Target, a PhoU domain-containing protein from Candidatus Berkelbacteria: MTKERIIIESMASDLKRVCLGLERKSDKMAERFLAEAEKRRNEAVSIALPNYIKDILDKVSFLRNNIHQSRAAEDCLMYSVLLQNFARRK

Starting nanobody, numbered sequentially along the chain: QVQLQESGGGLVQAGGSLRLSCAGSGRTPSIDLMAWFRQAPGKEREFVSSIIFYTNPPVYRDSVKGRFTIARDNAANAVYLQMNSLKPEDTAVYYCAALGDPGSSGYWGQGTQVTVSS

Modelled complex:
Amino acid sequence: MTKERIIIESMASDLKRVCLGLERKSDKMAERFLAEAEKRRNEAVSIALPNYIKDILDKVSFLRNNIHQSRAAEDCLMYSVLLQNFARRK
Amino acid sequence: QVQLQESGGGLVQAGGSLRLSCAGSGRTPSIDLMAWFRQAPGKEREFVSSIIFYTNPPVYRDSVKGRFTIARDNAANAVYLQMNSLKPEDTAVYYCAALGDPGSSGYWGQGTQVTVSS
């Protein structure tokens, strides 16, 4: 498993847990895993990635400011799935 | 402003088929991906299928492979989900989603109900 794949799969897992935290109304869980997702996003910015994955990295960088918007949980789920599908595509 | 609207849901007997449509209104956004999700009562929303315009073959959750087909109609700016051999466990509200422009949140439809009776 490449370093790139590990970083992306970890971020996908973290974003799924942000989604769960938001759905369960657990600010503590959502904040914990948002912080982890931000760390993985920062590790990923120098990796050569397709444009749609780079767009997701940008959306993660804005997620903290948008975390209480009505569709934040759904967006986290979408980002998580797209990242996971990318990481597992081969 | 782009809004997503699902259609084509309904009640169908097990073994039957439905075709869902997802269309955007307004100006076409810069989107690289459209996807279908579904949510059954009391369950978490789950991925069903996705399609990327220019790079990869469609992706399906394992439980729908061979039964569901996603396709894009670029002229209509729409995505379709053909659902064959439907099972009661496919009963859910189906949502379409689009990634949206850089720096913005994603786009989501309001959902369409699919009910598969045994």
């Amino acid at each position: 498993m490449t370093k790139e794949r590990i970083i992306i799969e970890s971020m996908a897992s973290d974003l799924k847990r942000v989604c769960l935290g938001l759905e369960r109304k657990s600010d503590k869980m959502a904040e914990r895993f948002l912080a982890e997702a931000e760390k993985r996003r920062n590790e990923a910015v120098s990796i050569a990635l397709p444009n749609y994955i780079k767009d997701i990295l940008d959306k993660v960088s804005f997620l903290r400011n948008n975390i209480h918007q009505s569709r934040a949980a759904e967006d986290c789920l979408m980002y998580s799935v797209l990242l996971q599908n990318f990481a597992r595509r081969k | 402003q782009v809004q997503l609207q699902e259609s084509g849901g309904g009640l169908v007997q097990a073994g039957g088929s439905l075709r869902l449509s997802c269309a955007g209104s307004g100006r076409t956004p810069s989107i690289d991906l459209m996807a279908w999700f579904r949510q059954a009562p009391g369950k978490e929303r789950e991925f069903v299928s996705s399609i990327i315009f220019y790079t990869n073959p469609p992706v399906y959750r394992d439980s729908v492979k061979g039964r569901f087909t996603i396709a894009r109609d670029n002229a209509a700016n729409a995505v379709y989900l053909q659902m064959n051999s439907l099972k009661p466990e496919d009963t859910a509200v189906y949502y379409c989603a689009a990634l949206g422009d850089p720096g913005s949140s994603g786009y989501w439809g309001q959902g369409t109900q699919v009910t598969v009776s045994s």

All structures and changes in binding reported here were predicted, not measured.

## Variant 1

Relative to the starting design, the first reference, the variant with D32->Q, L33->Y, I52->V and G100->A was predicted to bind worse. In CDR1, Q32 reached target Y52, and Y33 added target M78 to leucine's contact with L82. CDR2's V52 still lay against target Y52. However, binder L99 lost its backbone hydrogen bond to target K59, possibly because the neighboring alanine constrained CDR3.

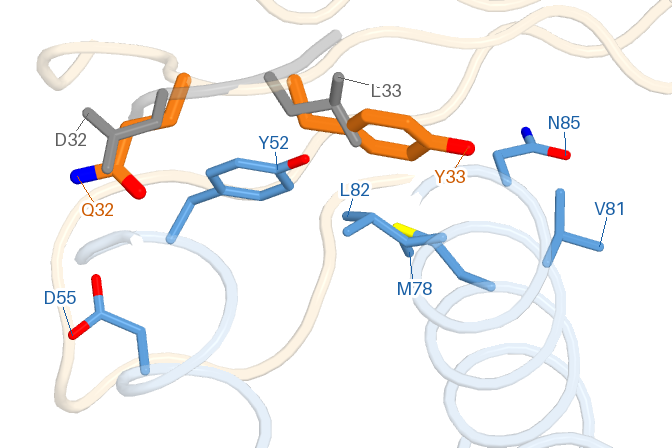
L33->Y and D32->Q near target Y52, M78 and L82, with old side chains gray, new ones orange and target residues blue. Dashes in these pictures mark polar contacts in a single prediction; the text follows the consensus of the predictions, so the two can differ.

## Variant 2

In simulations, the variant with D32->F, V59->P, A98->V and L99->I bound far less favorably than the reference. No reliable complex emerged. Binder L99 had rested against target I56, K59 and Y79, where isoleucine's earlier branching may have fitted poorly.

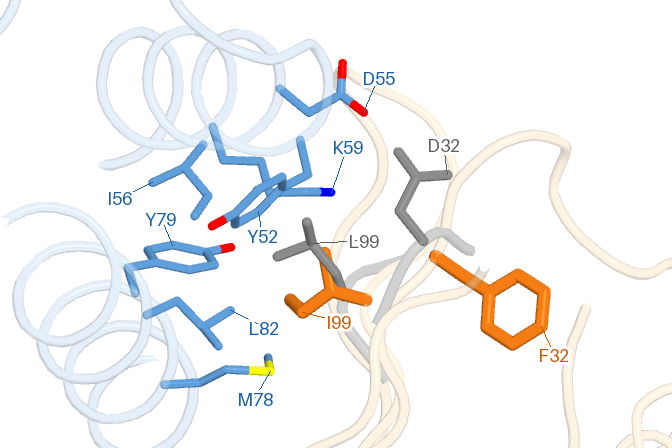
L99->I and D32->F, overlaid on the earlier pose near target Y52, I56 and Y79.

## Variant 3

A98->F and G100->D, both in CDR3, yielded a much looser predicted binder. Its placement was uncertain. The original residues had only grazed target M78 and K59, respectively, but they flanked binder L99, and larger replacements may have distorted that stretch.

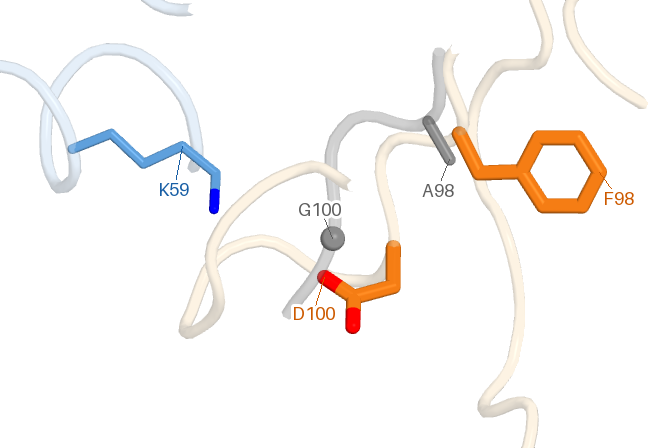
G100->D and A98->F, overlaid on the earlier pose near target K59.

## Variant 4

With N56->V, A98->Y, L99->K and P102->W, computed binding was far weaker than the reference's. The complex could not be modelled with confidence. Lysine at binder position 99 would have put a charge against target I56 and Y79, close to the like-charged K59.

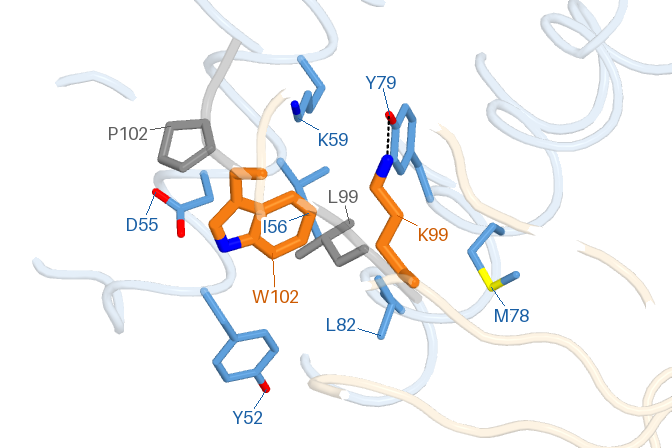
P102->W and L99->K near target D55, I56, K59 and Y79.

## Variant 5

Carrying V59->L, L99->Y, D101->Q and S105->H, the binder was predicted to bind much worse. No dependable pose was found. Tyrosine may have been too bulky for the leucine's site, although binder V59, which had touched target N85, also grew.

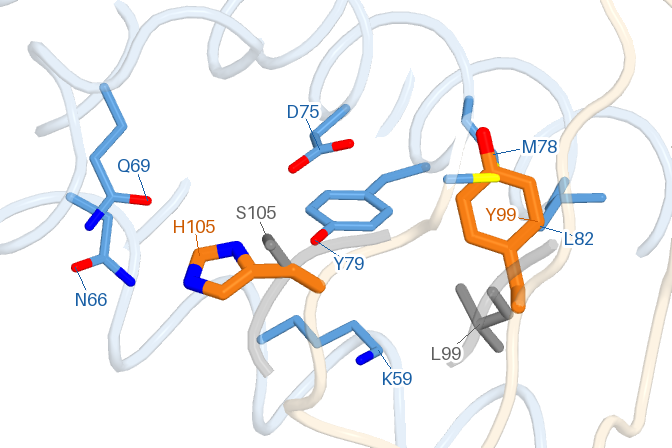
L99->Y and S105->H, overlaid on the earlier pose near target K59, D75 and Y79.

## Variant 6

L33->Y, I52->V, A97->T and A98->M were a large predicted loss for binding. Y33 again spanned target M78 and L82, and V52 kept its contact with target Y52. T97 moved closer to target M78, while M98 only brushed it, as alanine had. These contacts did not explain the loss.

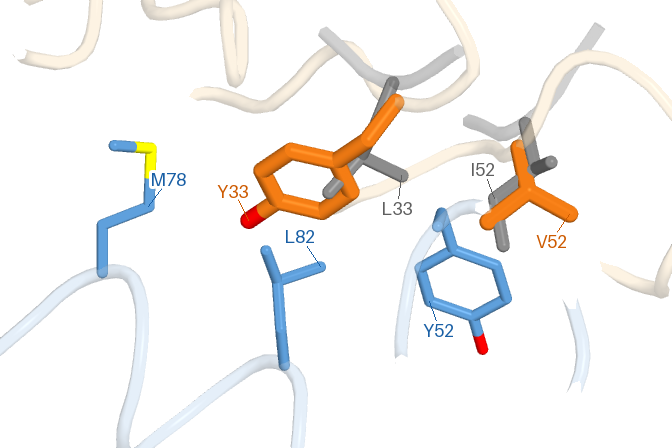
L33->Y and I52->V near target Y52, M78 and L82.

## Variant 7

Relative to the reference, the variant with I52->F and G103->R was expected to bind worse. F52 stayed against target Y52, and R103 leaned on target F62, which glycine had hardly reached. Binder L99 added target M78 and L82, and binder P102 added target D58. The extra packing left the decline unexplained.

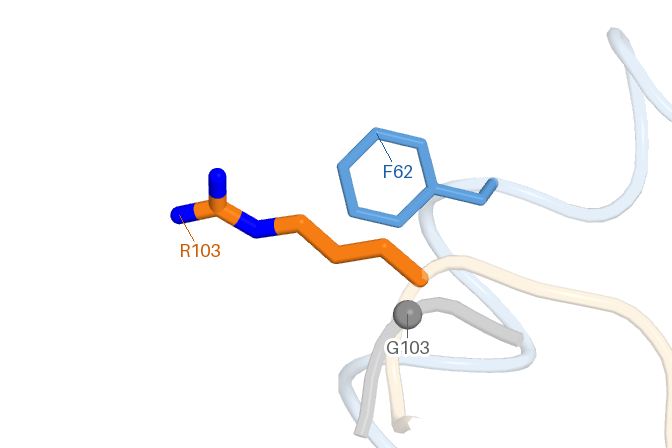
G103->R beside target F62.

## Variant 8

In simulations, the D32->E, N56->H, L99->K and P102->T variant bound far less favorably. Its position on the target was unresolved. Lysine again replaced a well-packed leucine, and E32 may have been repelled by nearby target D55.

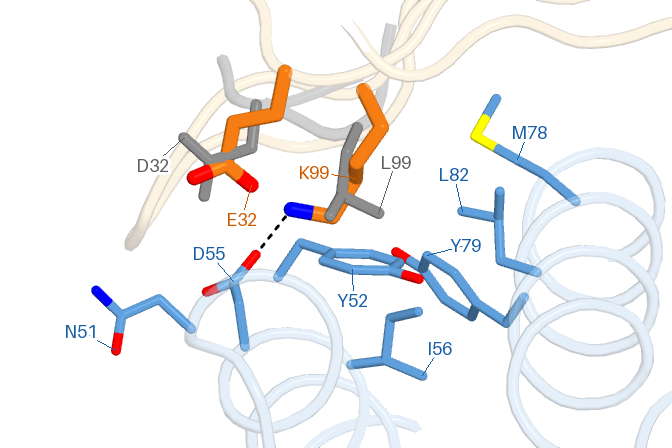
L99->K and D32->E near target Y52, D55, I56 and Y79.

## Variant 9

L99->Q, D101->Q, P102->D and G106->V yielded a much looser modelled binder. No convincing pose remained. Glutamine made binder position 99 polar, and valine may have disturbed the backbone hydrogen bond from binder G106 to target D75.

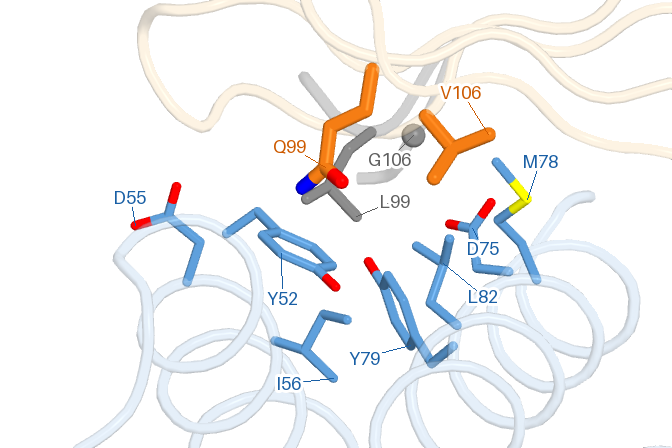
L99->Q and G106->V near target I56, D75, M78 and Y79.

## Variant 10

With L33->W, I52->L, P102->I and G103->N, predicted binding was far weaker. The model gave no trustworthy complex, although binder L99 was retained. Tryptophan may have crowded target L82, where L33 had sat, or replacing proline and glycine may have reshaped CDR3.

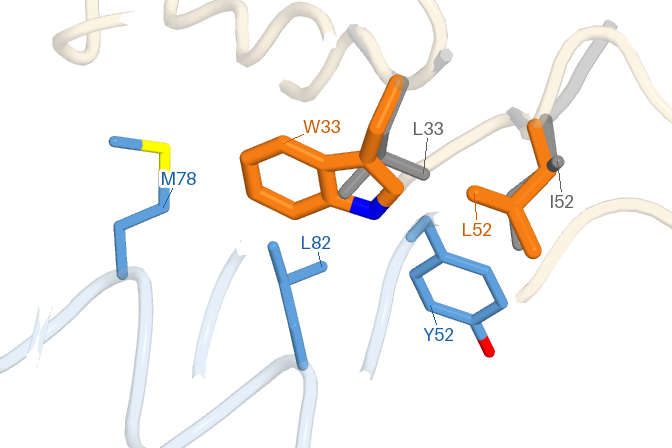
L33->W and I52->L, overlaid on the earlier pose near target Y52, M78 and L82.

## Variant 11

Carrying S50->G and S104->T, the binder was expected to bind much worse. G50 gave up serine's faint contact with target N85, while T104 preserved the backbone hydrogen bond to target K59. Binder L99 gained target L82, but framework E44 lost its salt bridge to target K16, which may have contributed.

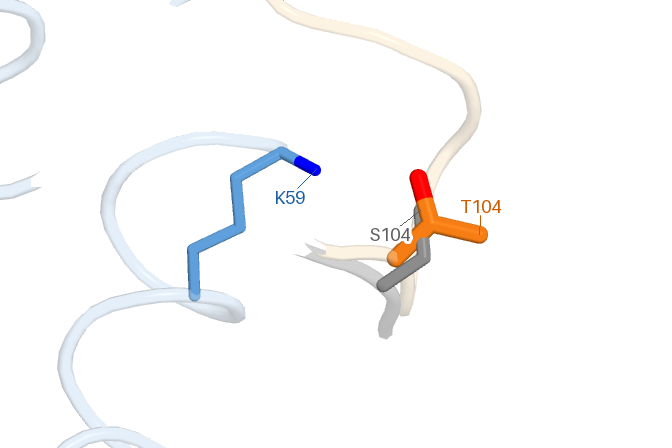
S104->T beside target K59.

## Variant 12

L99->Y with G100->Q was a large computed loss for binding. The pose was again uncertain. Both mutations added bulk where CDR3 had met target I56, K59 and Y79, suggesting limited room there.

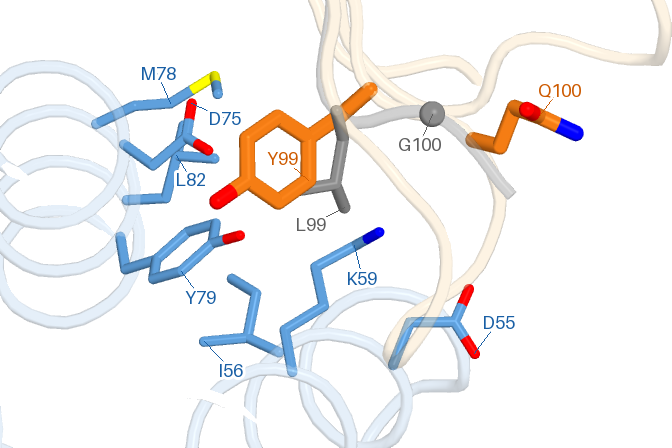
L99->Y and G100->Q, overlaid on the earlier pose near target I56, K59 and Y79.

## Variant 13

Relative to the reference, the variant with D32->R, I52->V, D101->K and G103->T was predicted to bind better. Whereas D32 had made no lasting contact, R32 lay against target N51 and Y52 and formed a salt bridge with D55. Reversing the charge plausibly suited this acidic spot, though no mutation was isolated. V52 still met target Y52, K101 kept the backbone hydrogen bond to target K59, and T103 skimmed target F62.

Binder L99 gained target M78 and L82, and binder P102 gained target D58, while framework F37 lost target L77. All four mutations were carried into the new reference.

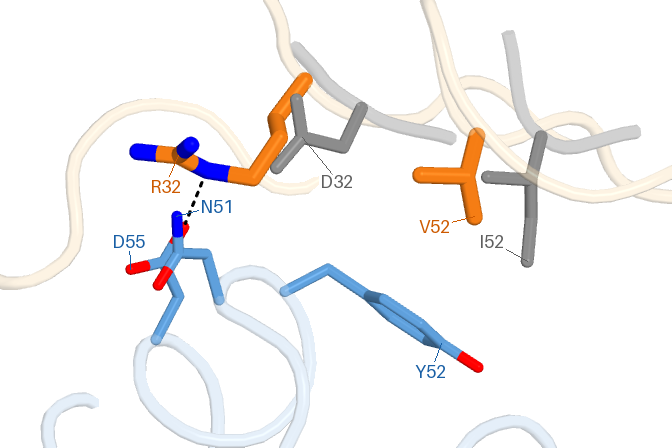
D32->R and I52->V near target N51, Y52 and D55.

## Variant 14

In simulations, the L99->F, P102->L, S104->V and G106->H variant bound far less favorably than the new reference. It had no reliable pose. Binder L99 had nestled among target I56, K59, M78, Y79 and L82, so even a nonpolar ring may have been the wrong shape.

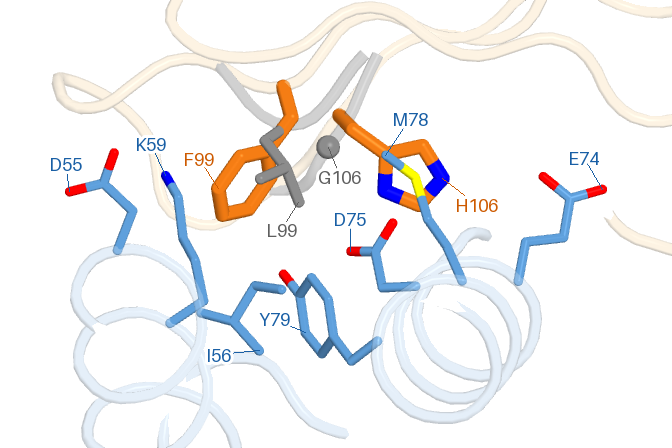
L99->F and G106->H near target I56, K59, D75 and Y79.

## Variant 15

A98->S and G106->T yielded a much looser predicted binder. S98, like alanine, scarcely reached target M78. T106 traded glycine's backbone hydrogen bond to target D75 for one to Y79, and pressed against D75 and M78. Binder L99 lost its hydrogen bond to target K59 and its packing on M78 and Y79, while framework E44 approached the like-charged target E23. The branched threonine may have displaced the loop.

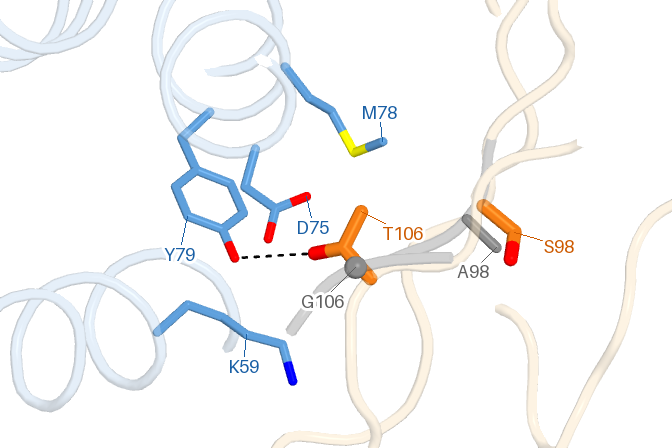
G106->T and A98->S near target K59, D75, M78 and Y79.

## Variant 16

With A97->F, G100->D, T103->F and S105->Y, computed binding was far weaker. The nanobody adopted another pose. F103 left the vicinity of target F62 for K16, R17 and L20, F97 met target V81, and D100 and Y105 found no steady partner. The added rings may not have fitted the original arrangement.

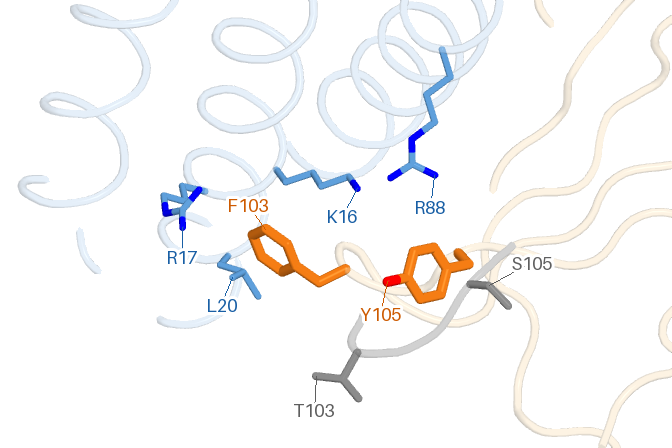
T103->F and S105->Y near target K16, R17 and L20, with the old binder overlaid on the new pose.

## Variant 17

Carrying P57->E and G106->N, the binder was predicted to bind better than the reference. In CDR2, E57 formed a salt bridge with target R89, where proline had had no stable partner. N106 hydrogen-bonded to target K59, D75 and Y79 and rested against D75 and M78. An amide both donates and accepts hydrogen bonds, which may explain why asparagine suited this site when valine, histidine and threonine had appeared only in variants predicted to be weaker.

Binder F37 regained target L77 and binder V59 reached target R89, although binder L99 lost its hydrogen bond to target K59 and its packing on M78 and L82. Both mutations entered the reference, their separate contributions unknown.

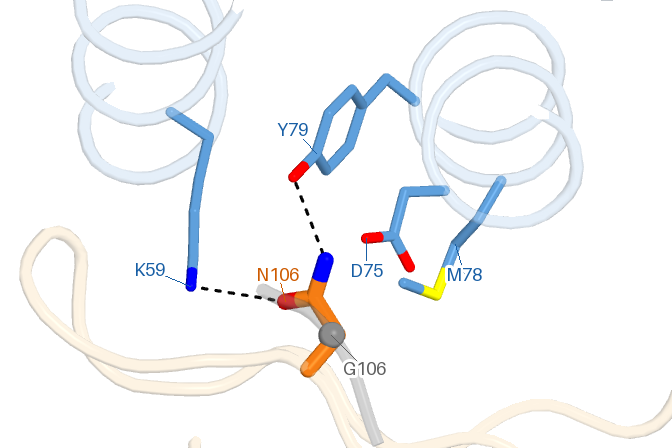
G106->N among target K59, D75, M78 and Y79.

## Variant 18

L33->D, E57->S, A97->L and G100->T were a large predicted loss for binding. The pose shifted, and S57 lacked the salt bridge to target R89. Binder L33 had touched target Y52 and L82, whereas D33 sat beside the like-charged E74 and D75, probably unfavorably despite a hydrogen bond to the D75 backbone. L97 met target M78, and T100 grazed target E74.

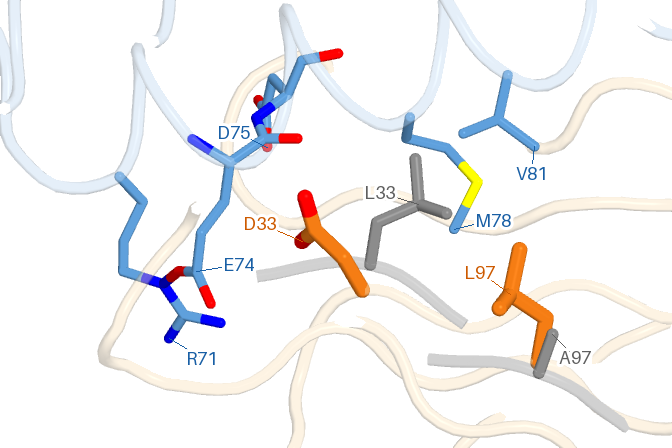
L33->D and A97->L near target E74, D75 and M78, with the old binder overlaid on the new pose.

## Variant 19

Relative to the reference, the variant with L33->P, G100->P, S105->L and N106->Y was predicted to bind far worse. In a changed pose, P33 lay against target E74 and M78, while P100 and L105 had no steady contacts. Y106 met target V81 and made none of asparagine's hydrogen bonds. Those losses and the stiffening prolines were plausible causes.

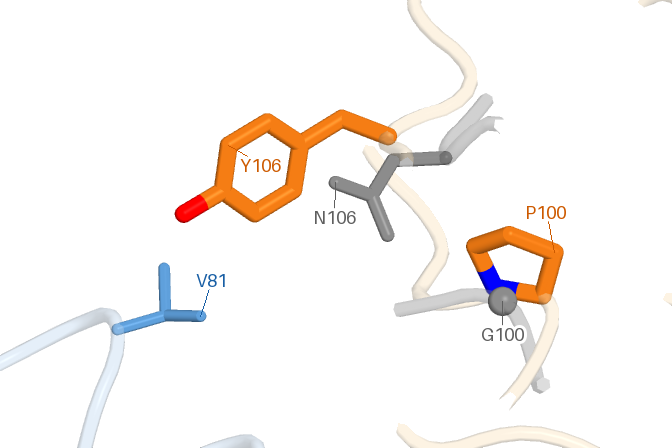
N106->Y and G100->P with target V81, the old binder overlaid on the new pose.

## What the predictions favored

Variant 17 was the best design, with a confidently modelled interface and far better predicted binding than the start. It carried D32->R, I52->V, P57->E, D101->K, G103->T and G106->N.

Final sequence: QVQLQESGGGLVQAGGSLRLSCAGSGRTPSIRLMAWFRQAPGKEREFVSSIVFYTNEPVYRDSVKGRFTIARDNAANAVYLQMNSLKPEDTAVYYCAALGKPTSSNYWGQGTQVTVSS

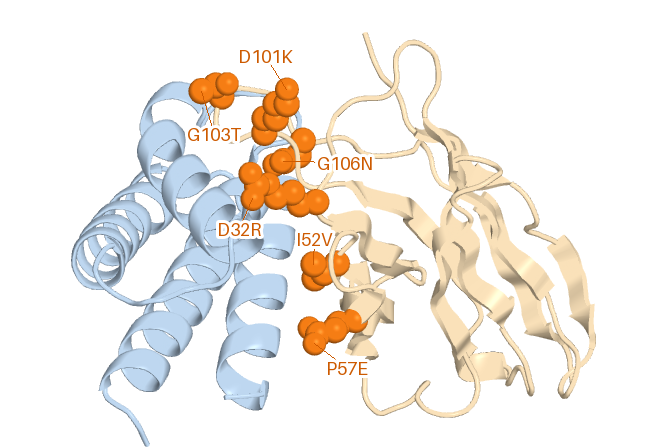
The final complex, with the target pale blue, the binder pale orange and side chains that differ from the start as orange spheres.

The predictions favored nonpolar side chains against the target's helices: binder L99 on I56 and Y79, L33 on Y52 and L82, and V52 on Y52. The framework took part too, with F37 and F47 on target V81, and W108 on target R71, E74 and M78.

Around this core, they favored complementary charges: binder R32 with target D55, E57 with R89, and E44 with K16. In CDR3, they favored a small amide at 106 for target K59, D75 and Y79, with the backbones of binder 101 and 104 also bonding to K59.

They argued against replacing binder L99 or L33, enlarging A97, A98 or G100, and bringing acidic groups near target E74 and D75. Every variant replacing L99 lacked a reliable pose. Since mutations always came in groups, these cautions describe recurring patterns and plausible chemistry, not isolated effects.